# Editing a minibinder against an MXAN-0049 immunity protein

The starting design was a helical, 70-residue minibinder that sat mainly by its fourth helix against an Immunity MXAN-0049 protein domain-containing protein from Oscillospiraceae.

Target sequence: MKLYQLWPDHAYRAFETKEKDEYKIFSFRGAPISDWTDVTLYPSMHRTEIGKETGDVLPVDISAVVVNERCFNIIKPYIQDAVQVLSAKSKKQKLFALNVTAVRDCLDCENSKLKHFSSSGRIMRIEKYAFHREMLSNAFIFKIPEEVHTHPYVTDGFKNLMEQNGIKGFKFVLVWQDE

Starting binder sequence: MTATEKIVKLLFEDVELSPKQKGIAKVAIRRRLYRLIGSSSEDAIDNVILDESILEKLYFEALEAIEEIQ

Here is the predicted structure of the unmutated complex.
Amino acid sequence: MKLYQLWPDHAYRAFETKEKDEYKIFSFRGAPISDWTDVTLYPSMHRTEIGKETGDVLPVDISAVVVNERCFNIIKPYIQDAVQVLSAKSKKQKLFALNVTAVRDCLDCENSKLKHFSSSGRIMRIEKYAFHREMLSNAFIFKIPEEVHTHPYVTDGFKNLMEQNGIKGFKFVLVWQDE
Amino acid sequence: MTATEKIVKLLFEDVELSPKQKGIAKVAIRRRLYRLIGSSSEDAIDNVILDESILEKLYFEALEAIEEIQ
Repeated sequence: MKLYQLWPDHAYRAFETKEKDEYKIFSFRGAPISDWTDVTLYPSMHRTEIGKETGDVLPVDISAVVVNERCFNIIKPYIQDAVQVLSAKSKKQKLFALNVTAVRDCLDCENSKLKHFSSSGRIMRIEKYAFHREMLSNAFIFKIPEEVHTHPYVTDGFKNLMEQNGIKGFKFVLVWQDE
Repeated sequence: MTATEKIVKLLFEDVELSPKQKGIAKVAIRRRLYRLIGSSSEDAIDNVILDESILEKLYFEALEAIEEIQ
């Protein structure tokens, strides 16, 4: 089994809200959202984004997975209760914001290398990963309690499914594998 | 030291960055902050230092930019 951080691939066109407040709207943190309303997204007109291809994955914020219908239909059979599916759109195109609510307490903190904020003691980052293999049974996509404000983690099962279907717009950063 | 330099120092304190890597990190952080808060003023950036969830995101933005060059 391999685990990856799931990042949006910024080689593909970023999207934003009309008011440019996507960073608030899509600030997912591993818990269900009860007051969501359908969100309209627009391709970014920032100079760094002009000319970029639009992928199946739409970069909006690192804490949120935003995908088109093609990608959602491929993922849908495997996400079950791991994800709260939230509605979004761009013009007439239906989009899906995936709030990962499956939080697995699977980080082996004793064998991981952690850096903390000195003021709060919260974990700032994980420099070396170790996981409890027994807590990863049937894992596909999840967050860990130590990092709910950023990217989710995915298995090689997720990565292989995306690659087999030619999904464009995910970046996979290997962080751990069992022997 | 500028507020952006304080953020780079905070996030990468235990990591020896080359001058080129520091420059890349500053650019990535400043670009992201401008999107998040509409400003790169010293006062606005100092307020970000207190928001740990933003600092976590800034670390990954800077790291990605550094790794993409190397």

Along that helix, binder Glu52 and Glu56 met target Phe117 and Arg122, binder Lys57 paired with target Asp61, and binder Phe60 and Glu64 lay against target Trp7. Helices 1 and 2 added further contacts. All structures and binding changes here were computed, with no measurement to confirm them.

## Helix 4 between target Arg122 and Trp7

The first variant, L11E with E52K, came out far behind the start in the prediction. Binder Leu11 had made a backbone hydrogen bond to target Arg125, while binder Glu52 had bonded to target Ser120 and formed a salt bridge with Arg122. The variant could not be placed reliably, so repulsion between the new lysine and that arginine was only a plausible explanation.

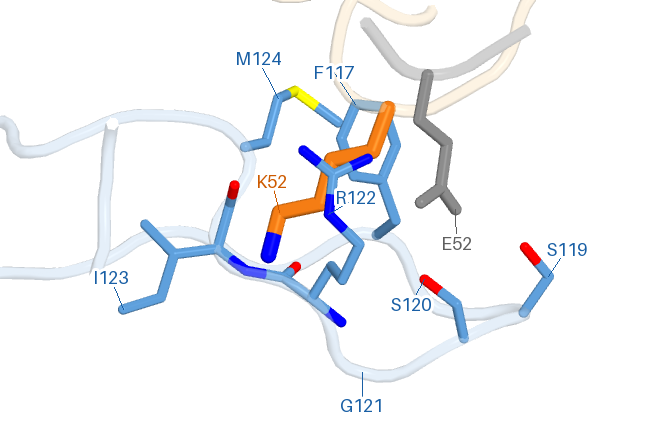
E52K laid onto the earlier pose near target Phe117 and Arg122, with the old side chain gray, the new one orange and target residues blue. These views use one predicted model apiece and draw its polar contacts as dashes; the text follows the consensus of the predictions, so the two can differ.

E61Y with L63H came out ahead in the prediction and became the running best. Binder Glu61 had made no lasting contact, whereas the tyrosine lay against target Trp7, His10 and Ile62 and hydrogen-bonded to the Ile62 backbone. Binder position 63 had no stable partner before or after. The ring offered the likelier explanation, although the edits were not separated.

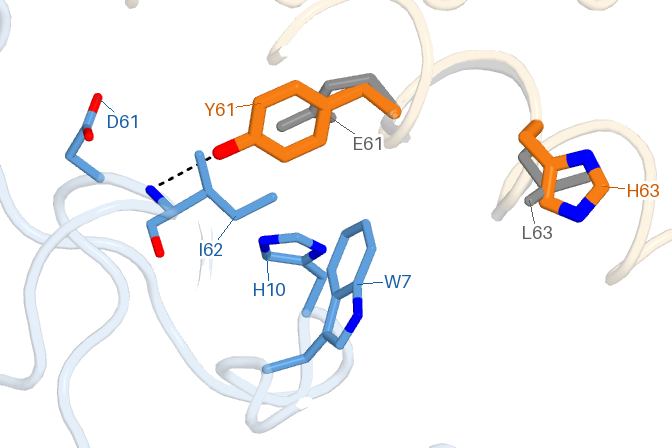
E61Y and L63H, with target Trp7, His10, Asp61 and Ile62.

A variant carrying V15A and K57F was expected to be a much weaker binder and was dropped. Binder Val15 had only grazed target Arg125, but binder Lys57 had paired with target Asp61 and rested on Ile62. Phenylalanine cannot form that salt bridge, a likely cost, though no dependable model of the complex emerged.

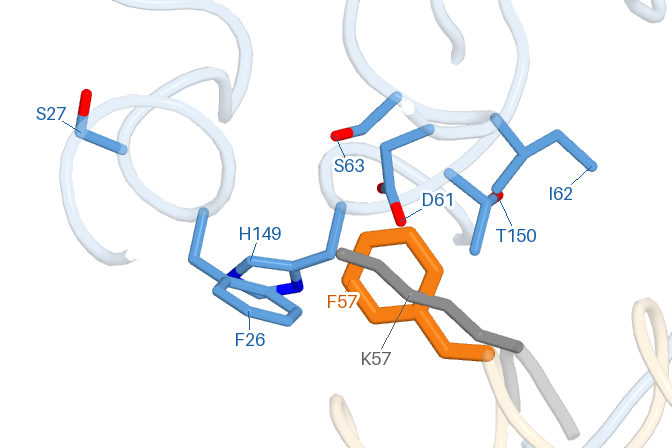
K57F beside target Asp61, Ile62 and His149.

The prediction put G38Y with E52Y behind the running best. Binder Tyr38 found a new contact on target Lys20. Binder Tyr52 still lay against target Phe117 and Arg122 but lacked the glutamate's salt bridge and its hydrogen bond to target Ser120, suggesting that packing was a poor substitute for those polar bonds.

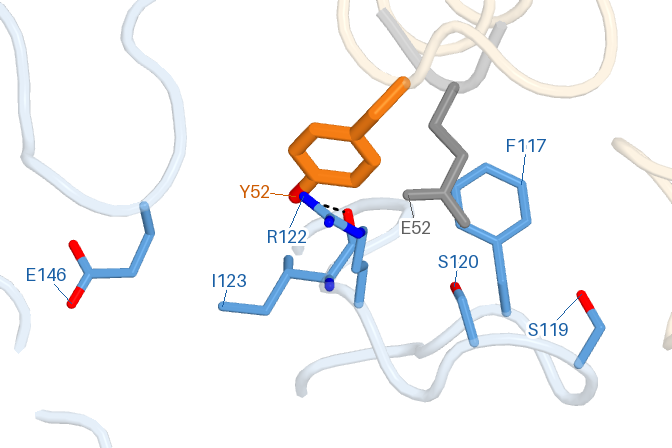
E52Y among target Phe117, Ser120 and Arg122.

Y59F with Y61F was expected to give a weaker binder, so both tyrosines stayed. Binder Phe59 kept the contact with target Arg125. Binder Phe61 still touched target Ile62 but lost the hydrogen bond to its backbone, along with the packing against target Trp7 and His10. Either missing hydroxyl, or the two together, could have been responsible.

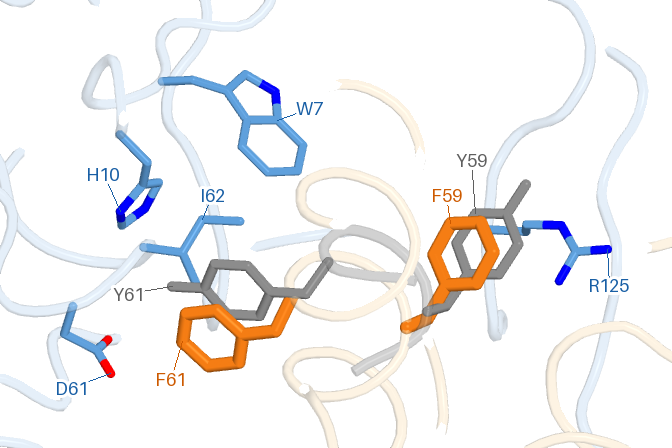
Y59F and Y61F, with target Trp7, Ile62 and Arg125.

## The middle of helix 4

With E56Q and F60A, the design came out ahead in the prediction, and both edits were carried forward. In the running best, binder Glu56 had simply rested on target Phe117. Glutamine kept that contact, reached target Met124 and hydrogen-bonded to the backbones of target Ile123 and Glu146. Its amide can donate hydrogen bonds, which a charged carboxylate cannot. Binder Ala60 still touched target Trp7 but gave up the phenylalanine's contacts with Thr150 and His151, so that large ring appeared dispensable alongside the glutamine.

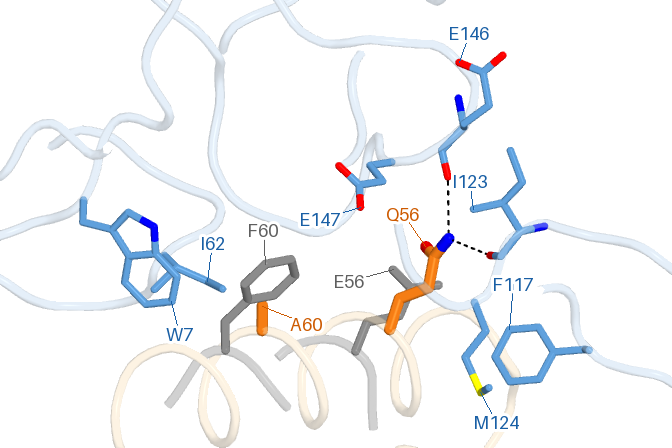
E56Q and F60A, with target Trp7, Phe117, Ile123, Met124 and Glu146.

Adding Y34E and S53D was expected to make a stronger binder, and this variant became the running best. Binder Ser53 had leaned on target His149. Aspartate kept that contact and added a hydrogen bond to the histidine and a salt bridge to target Arg122. Binder position 34 made no regular contact in either form, so the extra acid near the arginine was the more evident explanation.

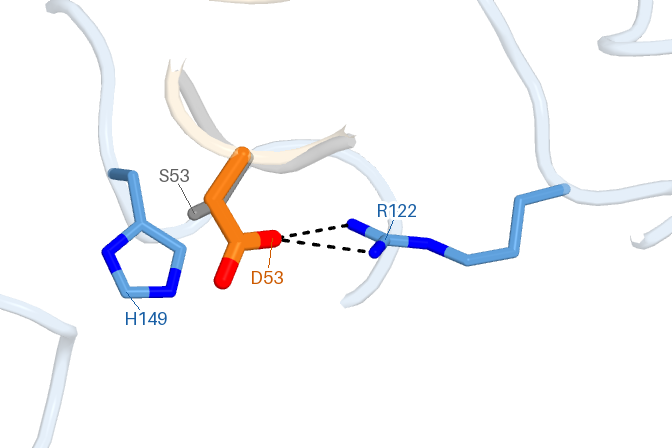
S53D with target Arg122 and His149.

## The Trp7 patch and the flanking contacts

E64D with E68N came out about level in the prediction and was not kept. Binder Asp64 retained the glutamate's contact with target Trp7 and its salt bridge to Lys171, but lost a hydrogen bond to target His10. Binder Asn68 replaced a second salt bridge to that lysine with a hydrogen bond. One acid and a polar neighbor apparently sufficed.

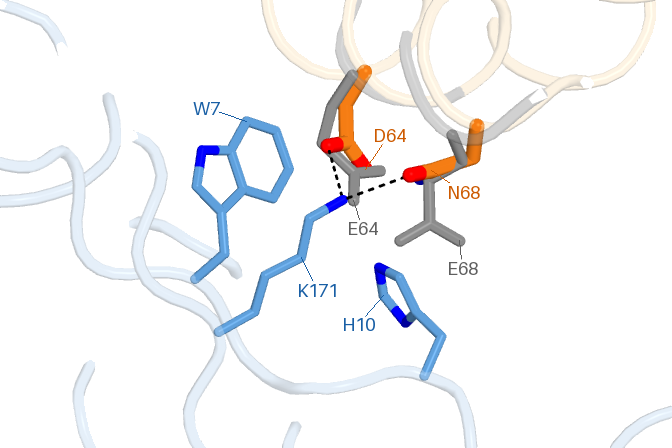
E64D and E68N facing target Trp7, His10 and Lys171.

Pairing Y61F with E64D left predicted binding about the same, and the running best stood. Binder Phe61 lost the tyrosine's hydrogen bonds to target Asp61 and Ile62 yet stayed against Trp7 and Ile62, while binder Asp64 kept all the glutamate's partners. The hydroxyl at binder position 61 therefore seemed unnecessary in this background.

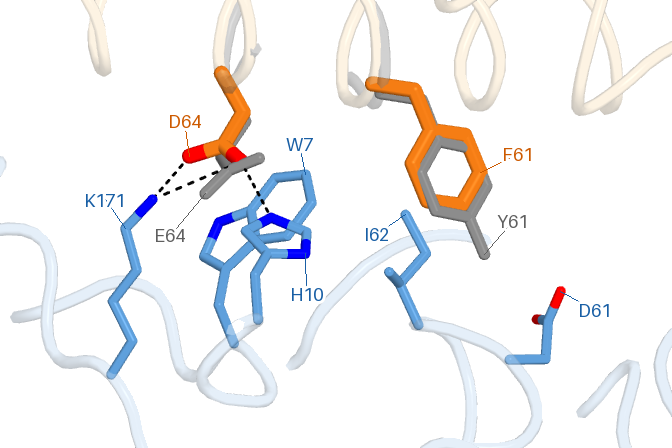
Y61F and E64D near target Trp7, His10, Ile62 and Lys171.

L11F with Q56W fell far behind in the prediction. Binder Leu11 had rested on target Met124 and bonded to Arg125, and binder Gln56 had bonded to the backbones of target Ile123 and Glu146. The variant had no trustworthy placement. Crowding by either ring, or loss of the glutamine's amide, might have disrupted the fit.

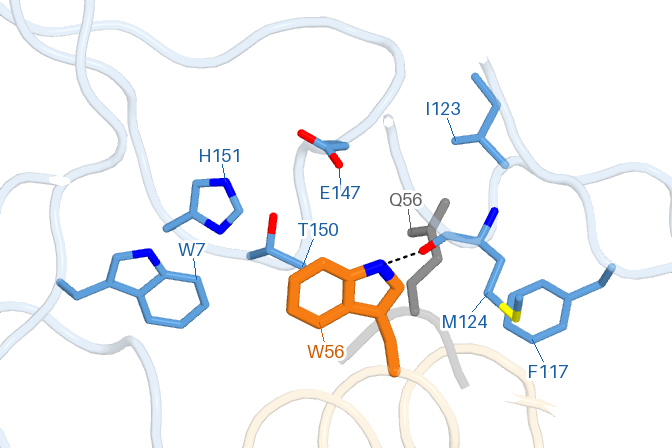
Q56W among target Phe117, Ile123, Met124 and Glu147.

E52R combined with E68F was expected to be a much weaker binder. Binder Arg52 touched target Arg122 and Ile123 but lost the glutamate's salt bridge, its bonds to target Ser119 and Ser120, and its contact with Phe117. Binder Asp53 also lost its bridge to target Arg122. Binder Phe68 traded a salt bridge with target Lys171 for packing against that lysine, Trp7 and Val173. Taking acids away from both basic sites probably outweighed the added surface.

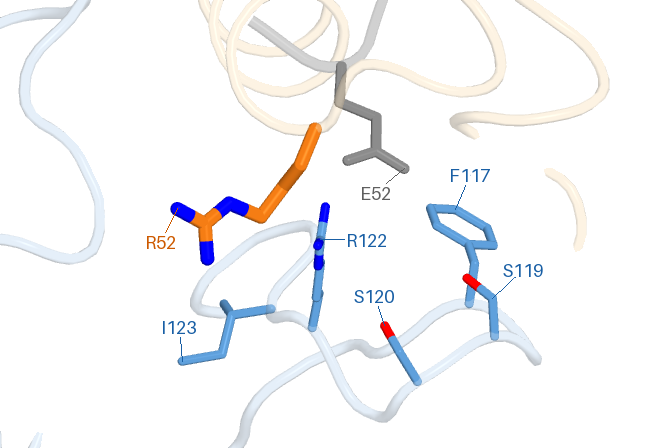
E52R beside target Phe117, Ser120, Arg122 and Ile123.

L36I with Y61E roughly tied the running best in the prediction and was set aside. Binder Leu36 had only brushed target Tyr23, whereas isoleucine settled against it and made a backbone hydrogen bond. Binder Glu61 kept only the packing against target Ile62. Gains elsewhere, including a salt bridge from binder Arg32 to target Asp61, may have offset the lost ring.

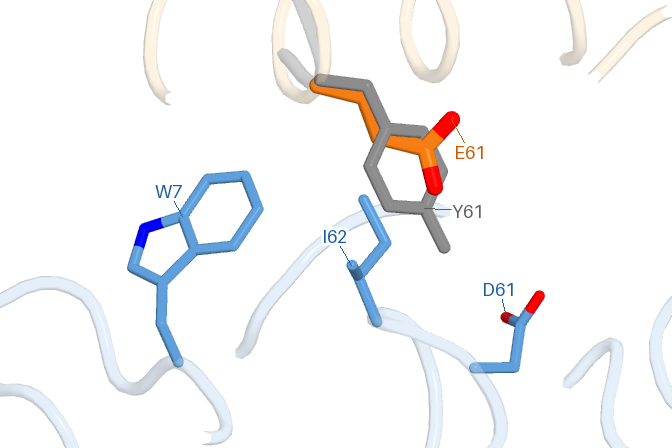
Y61E with target Trp7, Asp61 and Ile62.

For R31N with Y61L, expected binding was essentially unchanged, and neither edit was retained. Binder Asn31 lost the arginine's faint contacts with target Thr48 and Glu49. Binder Leu61 touched target Ile62 without the tyrosine's hydrogen bonds or its reach to Trp7. Binder Arg32 again paired with target Asp61, possibly compensating.

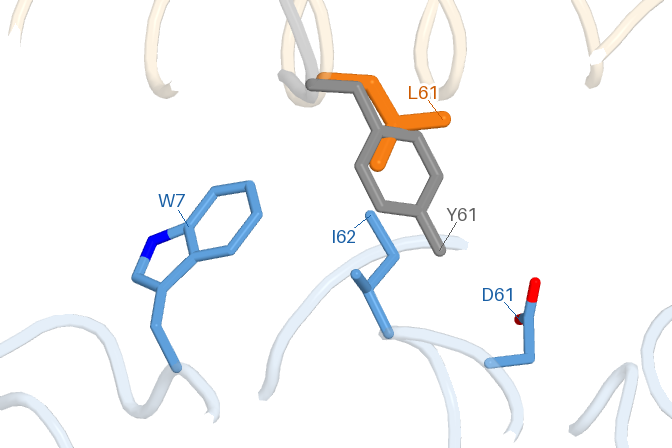
Y61L next to target Trp7, Asp61 and Ile62.

## Around target His149 and Lys171

I54D with E64D came out ahead in the prediction and became the running best. Binder Asp54 just skimmed target His149, where isoleucine had made no stable contact, and binder Asp64 kept the glutamate's partners. Nearby, binder Asp53 gained a salt bridge to target Arg29 and lost its hydrogen bond to target His149, which binder Lys57 now bonded to and lay against. Since E64D had appeared in level variants, an indirect effect of I54D seemed plausible, though it was never tried alone.

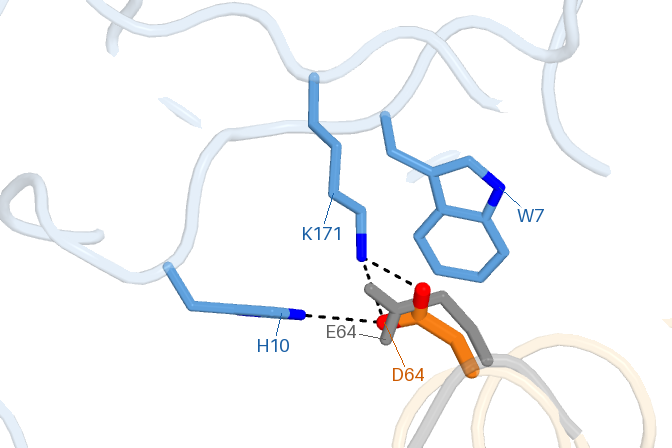
E64D with target Trp7, His10 and Lys171.

The variant with E13D and E68K was expected to be a weaker binder and was discarded. Binder Asp13 exchanged a backbone hydrogen bond to target Arg125 for a salt bridge to Lys115. Binder Glu68 had touched target His10 and paired with Lys171, but its replacement put a positive charge beside that lysine. Repulsion was a reasonable inference, although the loop edit could also have contributed.

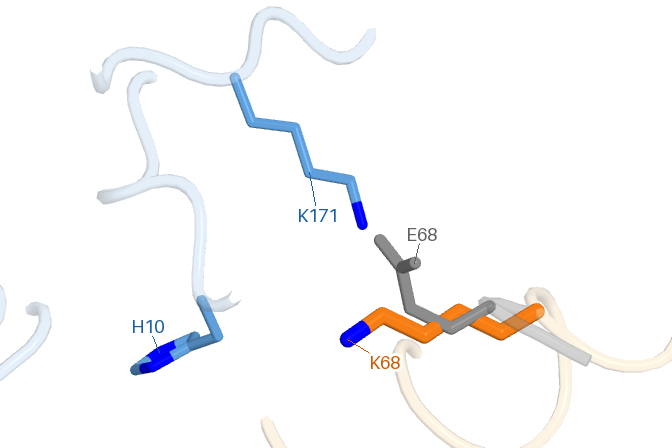
E68K near target His10 and Lys171.

L11I with D54N finished about even in the prediction, leaving the running best in place. Binder Ile11 preserved the leucine's packing against target Met124 and its backbone bond to Arg125, as suits a similar aliphatic residue. Binder Asn54 turned a glancing contact with target His149 into a hydrogen bond, suggesting that a negative charge was not required there.

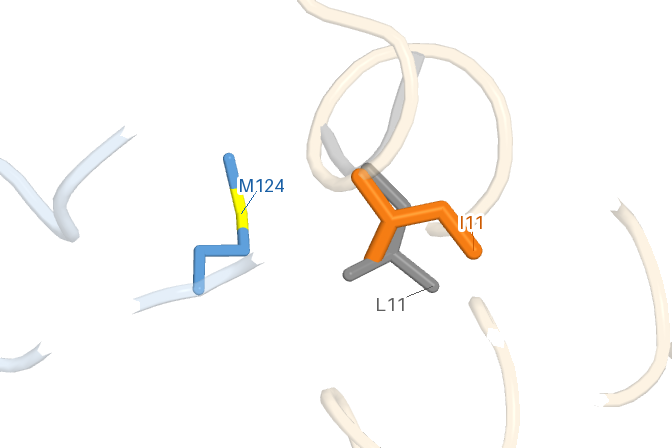
L11I beside target Met124.

D51T with D64Q was expected to bind about as well as the running best and was not adopted. Binder Thr51 lost a marginal contact with target Arg29. Binder Gln64 stayed on target Trp7 but gave up the bonds to His10 and Lys171. The contacts did not clearly explain this tolerance, although binder Glu68 remained to pair with the lysine.

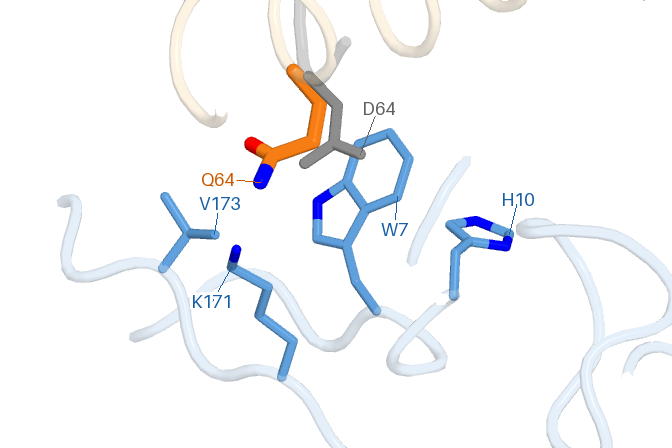
D64Q with target Trp7, His10, Lys171 and Val173.

## The interface as a whole

The overall best design carried Y34E, S53D, I54D, E56Q, F60A, E61Y, L63H and E64D, and it came out far ahead of the start in the prediction, with a confidently modelled interface.

Final binder sequence: MTATEKIVKLLFEDVELSPKQKGIAKVAIRRRLERLIGSSSEDAIDNVILDEDDLQKLYAYAHDAIEEIQ

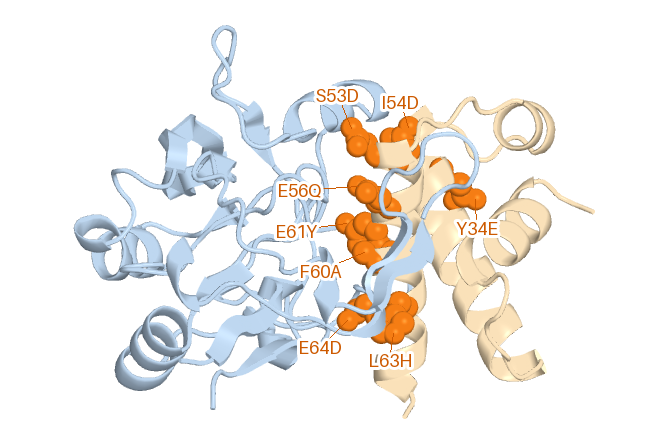
The final complex, with the target pale blue, the binder pale orange and side chains that differ from the start as orange spheres.

The predictions favored an interface carried by helix 4, beginning with acids: binder Glu52 against target Phe117, Ser120 and Arg122, and binder Asp53 between target Arg29 and Arg122. A small polar residue, aspartate or asparagine, suited binder position 54. In mid-helix they favored binder Gln56 bonding to the target backbone, together with a small Ala60, and binder Lys57 opposite target Asp61.

Near target Trp7, binder Tyr61 was the retained choice, although phenylalanine, leucine and glutamate each held level alongside another edit. Target Lys171 appeared to want an acid at binder position 64 or 68, with an acid or amide at the other. On helix 1, leucine or isoleucine at binder position 11 suited target Met124.

The edits to avoid, each judged only as part of a pair, were positive or aromatic residues at binder positions 52 and 68, bulky rings at 11, 56 and 57, an acid at 11, and removal of both hydroxyls at 59 and 61. Across these predictions, added bulk did not make up for giving away a well-placed charge or hydrogen bond.